A tryptophan, flanked by tyrosines and a histidine on nearby strands, marks the site on bleomycin resistance protein that this 125-residue nanobody covers. All structures and binding outcomes described here are computed, and none is measured.

Target sequence: MSESIQFVAATPVLASLDIERSVNFFVSRLGFTKLYAAQGEYGIVSNGAVNIHFWACPDAGIPKATSCRVQVCGIEPLYRRCQTLGIVHPNAPLERKPWGNHEFGILDPDGNLVTFHECVDA

Starting nanobody, numbered sequentially rather than by an antibody scheme: QLQLQESGPGLVKPSETLSLTCTVSGGGLLLPGVFDGWIRQPPGKGLEWIGHINFLGYTRYNPSLENRVTISVDTSKNQFSLKLSSVTAADTAVYYCARKEVIDNGGNVRVKDYRGQGTLVTVSS

This is the structural model for those sequences.
Amino acid sequence: MSESIQFVAATPVLASLDIERSVNFFVSRLGFTKLYAAQGEYGIVSNGAVNIHFWACPDAGIPKATSCRVQVCGIEPLYRRCQTLGIVHPNAPLERKPWGNHEFGILDPDGNLVTFHECVDA
Amino acid sequence: QLQLQESGPGLVKPSETLSLTCTVSGGGLLLPGVFDGWIRQPPGKGLEWIGHINFLGYTRYNPSLENRVTISVDTSKNQFSLKLSSVTAADTAVYYCARKEVIDNGGNVRVKDYRGQGTLVTVSS
Repeated sequence: MSESIQFVAATPVLASLDIERSVNFFVSRLGFTKLYAAQGEYGIVSNGAVNIHFWACPDAGIPKATSCRVQVCGIEPLYRRCQTLGIVHPNAPLERKPWGNHEFGILDPDGNLVTFHECVDA
Repeated sequence: QLQLQESGPGLVKPSETLSLTCTVSGGGLLLPGVFDGWIRQPPGKGLEWIGHINFLGYTRYNPSLENRVTISVDTSKNQFSLKLSSVTAADTAVYYCARKEVIDNGGNVRVKDYRGQGTLVTVSS
């Protein structure tokens, strides 16, 4: 009765071939803050309620096969920034999907797909 | 409360394999942000990192030792192990098992380091 379960958040742990490079990409290109970076070990970046971790991966195939989705308010200014930086995935431009939300994708330096999607009621 | 305890033979013959086990209590193994591994201190010298294993079982080793080192995990016994092959007198040292935890509490990152008491391993005929 006093026991309840509340799922609060999820933190993607992405595979990285070069921890410093992955962290710096999110910092310089997407405006995240570096919280931790140890080359060959682990990295952590943060922006608002979004935290992303990186583990040092020896297999170049793993990042290319994984993805995550990140909800963002202000998707149009983010998209313009990503277009200017040339990092928008060519097959994932900003589009309104049949379920009503705008979304677009980028590739990080190792090939992880990150899909940004609009806040509900934004 | 997390504790690390080394166990294994204190005397190893030259050319044989040094084998040590670390028993973890008060916590689990193979956890994200957690790195379990080994360091050593030869007599009169500083600490030398040997290697670690991450939550997915991937290892990284000190390049000077990598051809002779294996670190592995036995989750059923809550233990991780070191094997160092082809030992010489230069491998005489106090060996410590160690854990590094990188903890993200909602964007507040803390790093905690844990180390066992250490066990002397002597390489001698």

At the start, the binder's CDR2 places F55, L56 and Y58 around that tryptophan, target W55. Binder F35 in CDR1 lies against target E41 and Y42, while CDR3 covers target L35, Y36, I44, N51 and H53. Each round edits the current lead and is compared with it.

Consider first Y to L at position 58, which is predicted to worsen binding. The CDR2 tyrosine rests on target W55 and P58, and the leucine variant cannot be placed reliably. A branched side chain may be a poor substitute for a flat ring against these cyclic residues. The edit is dropped.

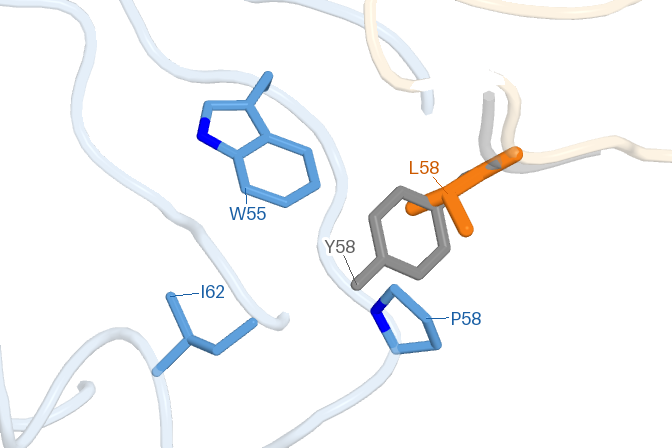
Y to L at position 58, with the old side chain gray, the new one orange and target W55, P58 and I62 blue. Only one of the repeated predictions is pictured each time, with dashes for its possible hydrogen bonds; the text follows the consensus of the predictions, so the two can differ.

The modelled outcome for L to I at position 56 with G to L at position 106 is a wash. Isoleucine meets target W55 as leucine does, and binder position 106 only grazes target N51 either way. The salt bridge to target E41 passes from binder K100 to R60 without evident benefit. Neither edit is kept.

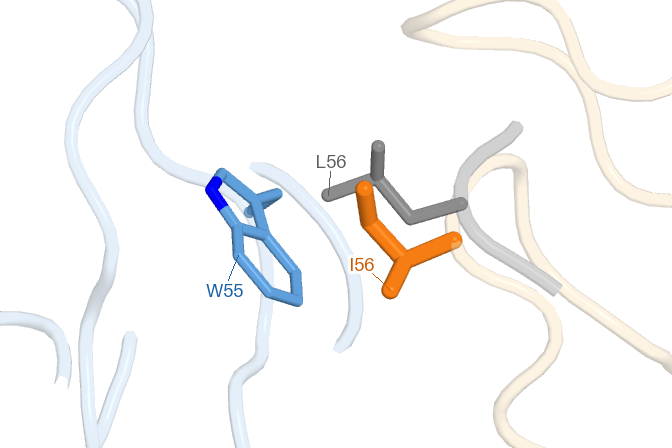
L to I at position 56, beside target W55.

After P to K at position 32 and V to W at position 111, the binder is expected to show a large loss in affinity. In the current lead, P32 skims target Y42 and V111 sits against target Y36; the variant has no dependable placement. Tryptophan may crowd Y36, but this round cannot separate the edits, and both are discarded.

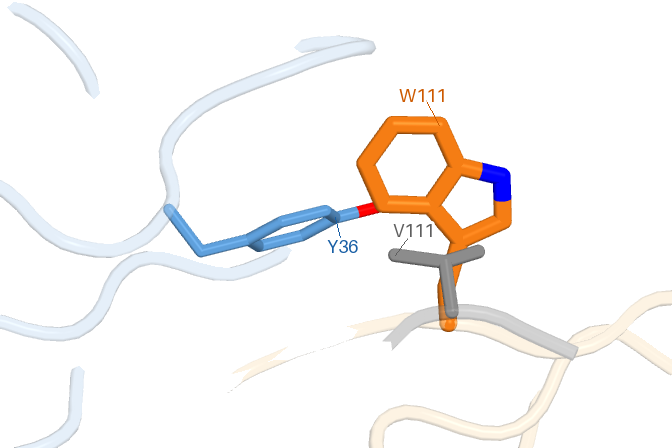
V to W at position 111, beside target Y36.

By the model's reckoning, the variant with G to Y at position 33 and F to Y at position 35 is a weaker binder. Beforehand, binder G33 scarcely reaches target Y42, while F35 presses on target E41 and Y42. CDR1 may lack room for an extra ring or hydroxyl, though the new geometry is too uncertain to say. The current lead stands.

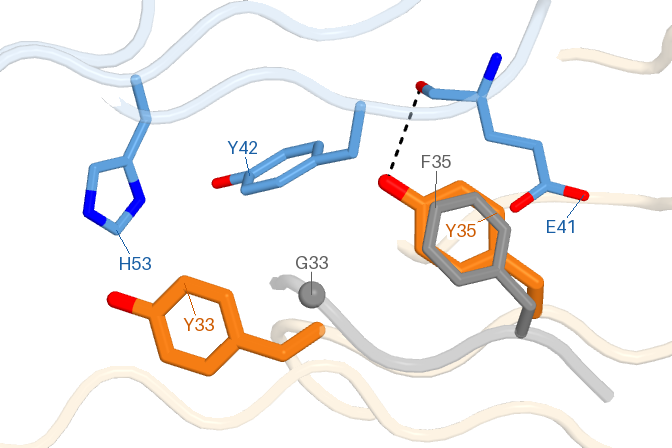
F to Y at position 35 and G to Y at position 33, with target E41, Y42 and H53.

The predicted change in binding for R to N at position 60 with G to S at position 107 is a decrease. Binder R60 hydrogen-bonds to the backbone of target G40, and G107 lightly brushes target L35 and N51. The variant's contacts are unresolved. Asparagine lacks arginine's reach and charge, but serine could also disturb CDR3. Both edits are dropped.

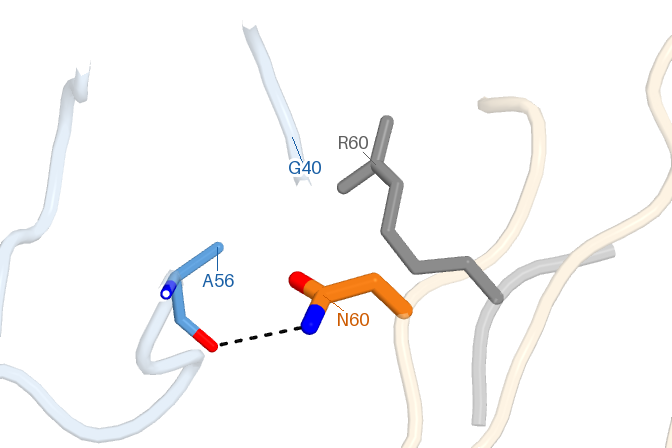
R to N at position 60, with target G40 and A56.

From what the model says, V to L at position 102 with V to P at position 111 likely diminishes binding greatly. Both binder valines lie against target Y36, and no trustworthy arrangement emerges without them. Leucine adds bulk and proline constrains the backbone, so either could spoil a close fit. The valines stay.

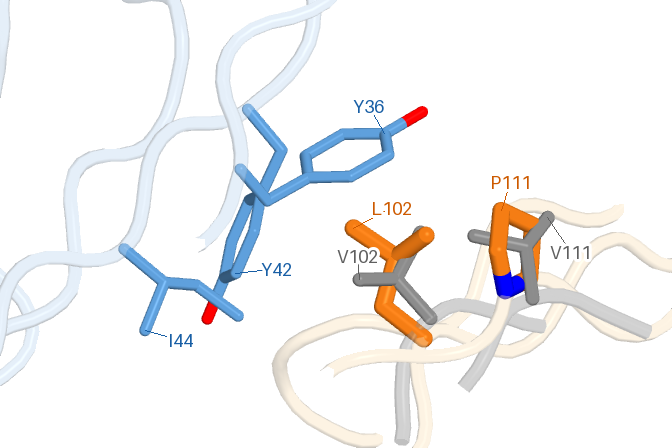
V to L at position 102 and V to P at position 111, with target Y36, Y42 and I44.

Consider D to E at position 104, which is predicted to improve binding. This CDR3 aspartate hydrogen-bonds to target N51 and H53 and lies against I44 and H53. Glutamate keeps these contacts and also packs against N51, suggesting that its extra methylene seats the carboxylate more comfortably. Elsewhere, binder H52 gains a hydrogen bond to target E41, whose salt bridge shifts from binder K100 to R60, a swap that brings no gain in the second round. This variant becomes the current lead.

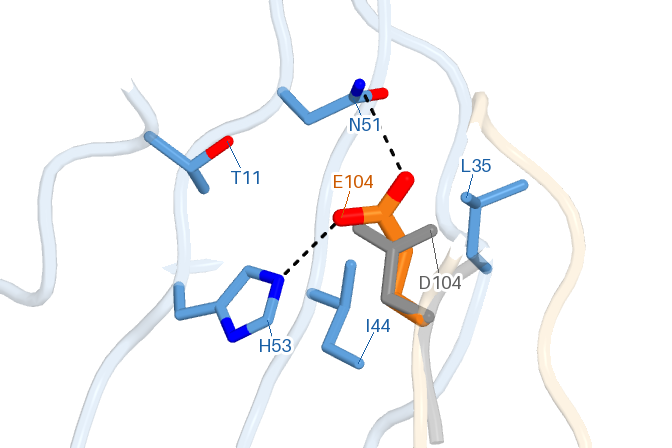
D to E at position 104, with target T11, L35, I44, N51 and H53.

Against the current lead, the computed outcome for F to H at position 55 is a tie. Both rings rest on target W55, so this CDR2 position appears to tolerate a smaller, more polar aromatic. The edit is not adopted.

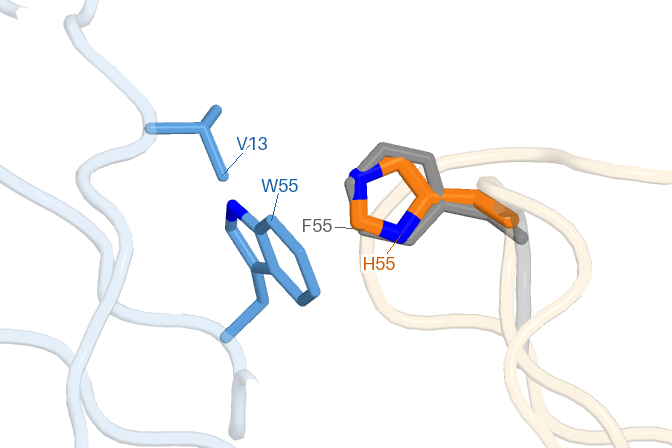
F to H at position 55, with target V13 and W55.

After L to W at position 56 and E to H at position 104, the binder is expected to lose affinity. The new tryptophan still meets target W55, but binder F55 no longer does. Histidine adds contact with target L35 and keeps the hydrogen bond to H53, while losing the one to N51. At target E41, binder K100 regains its salt bridge, but H52 loses its hydrogen bond and R60 its packing. Either edit could be responsible, and neither is kept.

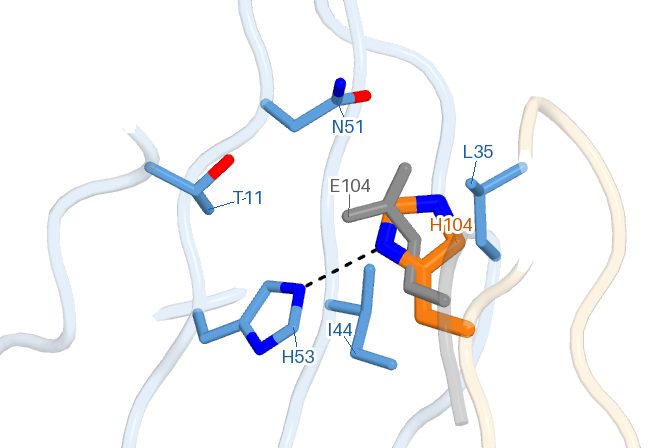
E to H at position 104, with target T11, L35, I44, N51 and H53.

The model rates the variant with F to P at position 35 and Y to D at position 58 a far weaker binder. It removes the rings that face target E41 and Y42 on one side and W55 and P58 on the other. Lost aromatic packing is a plausible cause, although no reliable pose confirms it. The current lead is unchanged.

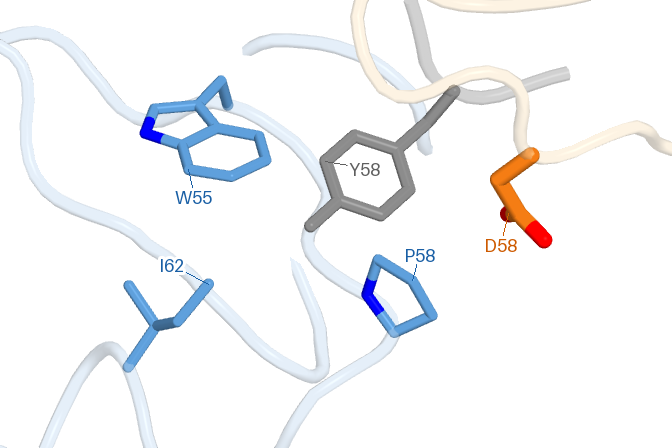
Y to D at position 58, with target W55, P58 and I62.

For D to Y at position 113, the predicted change in binding is essentially none. Neither side chain at this CDR3 position makes lasting contact with the target. Binder K100 gains a hydrogen bond to target Y36 with no apparent advantage, and the aspartate stays.

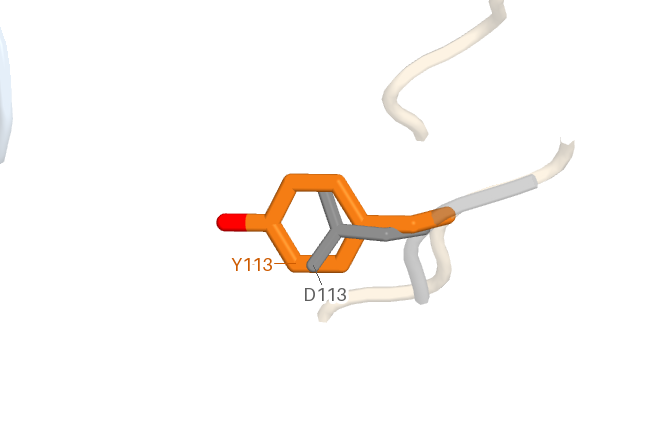
D to Y at position 113, with no target residue near enough to be drawn.

According to the model, F to H at position 55 with L to G at position 56 likely enhances binding. Histidine maintains contact with target W55, while glycine all but gives it up. In exchange, binder N54 hydrogen-bonds to the backbone of target A56, and binder Y58 reaches target C57. Since the histidine alone is neutral, the gain points to glycine, at least alongside H55. Its small size or backbone freedom may let CDR2 settle closer. Both edits enter the current lead.

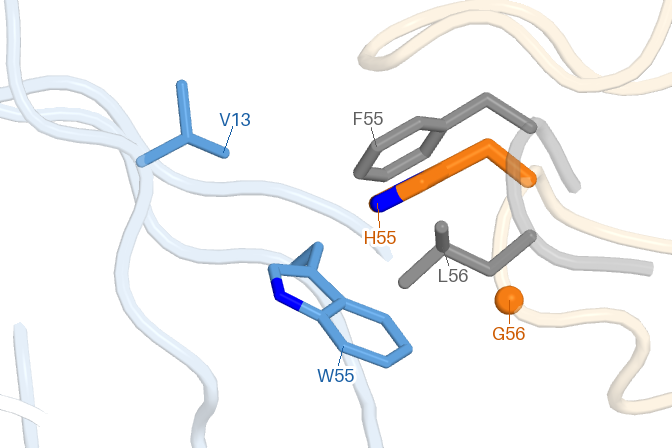
F to H at position 55 and L to G at position 56, with target V13 and W55.

Consider G to L at position 56 with E to D at position 104, a pair predicted to worsen binding sharply. Leucine returns to target W55, but binder N54 loses its bond to target A56 and binder Y58 leaves target C57. Aspartate keeps the hydrogen bonds to target N51 and H53, with packing shifting from N51 to H53. The result fits the earlier gains at these positions without apportioning the loss. Both reversions are rejected.

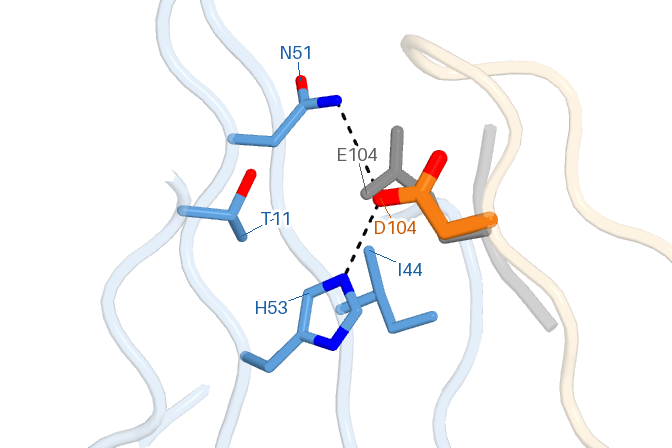
E to D at position 104, with target T11, I44, N51 and H53.

The modelled outcome for V to W at position 102 is a large loss. Tryptophan retains valine's contacts with target Y36 and Y42 and even adds a hydrogen bond to Y36, so the contacts do not explain the result. Strain from the larger ring is one possibility. Valine is retained.

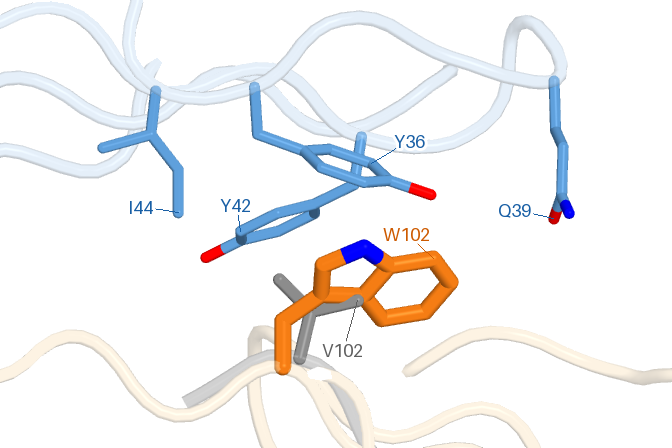
V to W at position 102, with target Y36, Q39, Y42 and I44.

After P to I at position 32 and F to K at position 35, the binder is expected to show lower affinity. Isoleucine packs against target V13 and Y42, which proline only skims. Lysine stays against target E41 and hydrogen-bonds to Q39, but gives up phenylalanine's contact with Y42. The new contacts may not repay the loss of the aromatic ring or of proline's rigidity. Neither edit is kept.

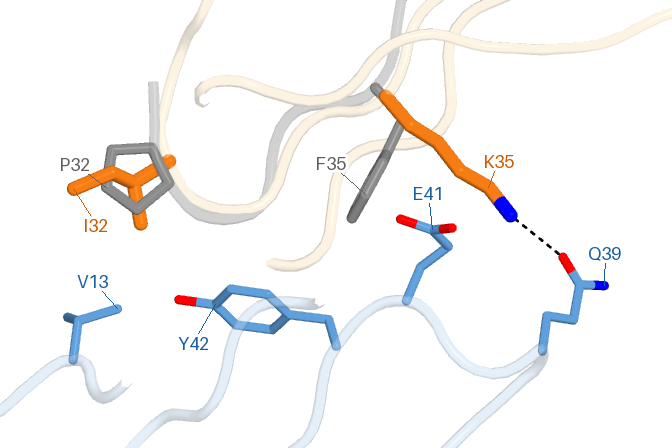
F to K at position 35 and P to I at position 32, with target V13, Q39, E41 and Y42.

By the model's reckoning, P to K at position 32 alone gives a weaker binder. Lysine leans on target V13, whereas proline makes only glancing contact with V13 and Y42. Proline may therefore matter for shaping CDR1, or a charge may sit poorly by the nonpolar valine. The edit is dropped.

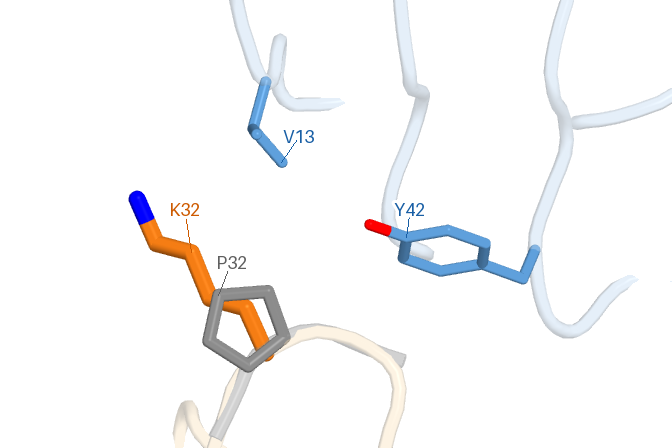
P to K at position 32, with target V13 and Y42.

The best design overall carries F to H at position 55, L to G at position 56 and D to E at position 104. It is predicted to bind far better than the start, with moderate confidence in the modelled interface.

Final sequence: QLQLQESGPGLVKPSETLSLTCTVSGGGLLLPGVFDGWIRQPPGKGLEWIGHINHGGYTRYNPSLENRVTISVDTSKNQFSLKLSSVTAADTAVYYCARKEVIENGGNVRVKDYRGQGTLVTVSS

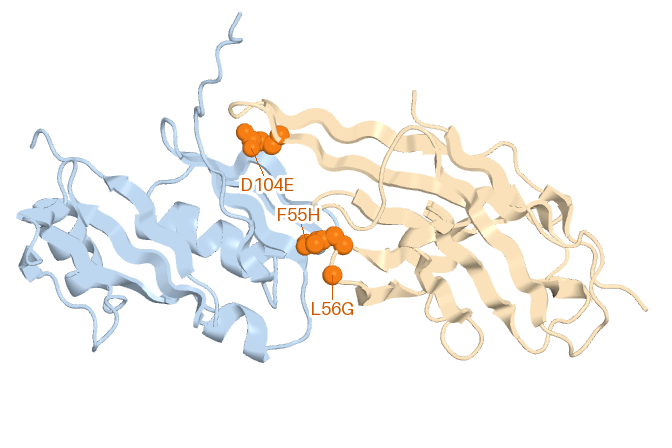
The final complex, with the target pale blue, the binder pale orange and side chains that differ from the start as orange spheres.

The predictions favor a binder with glutamate at position 104, reaching target N51 and H53, and compact nonpolar residues around target Y36, here valines at 102, 111 and the untested 109. Near target W55, they favor tyrosine at binder position 58, a ring such as histidine at 55 and glycine at 56, which appears to let binder N54 reach the target backbone. Binder F35 covers target E41 and Y42, while binder H52 and R60 give E41 a hydrogen-bond partner and a countercharge. The predictions argue against tryptophan at 102, leucine at 58 and lysine at 32. Replacing binder F35, R60 or V111 also looks risky, though that evidence comes only from paired edits. Extra bulk is not rewarded simply for adding contact.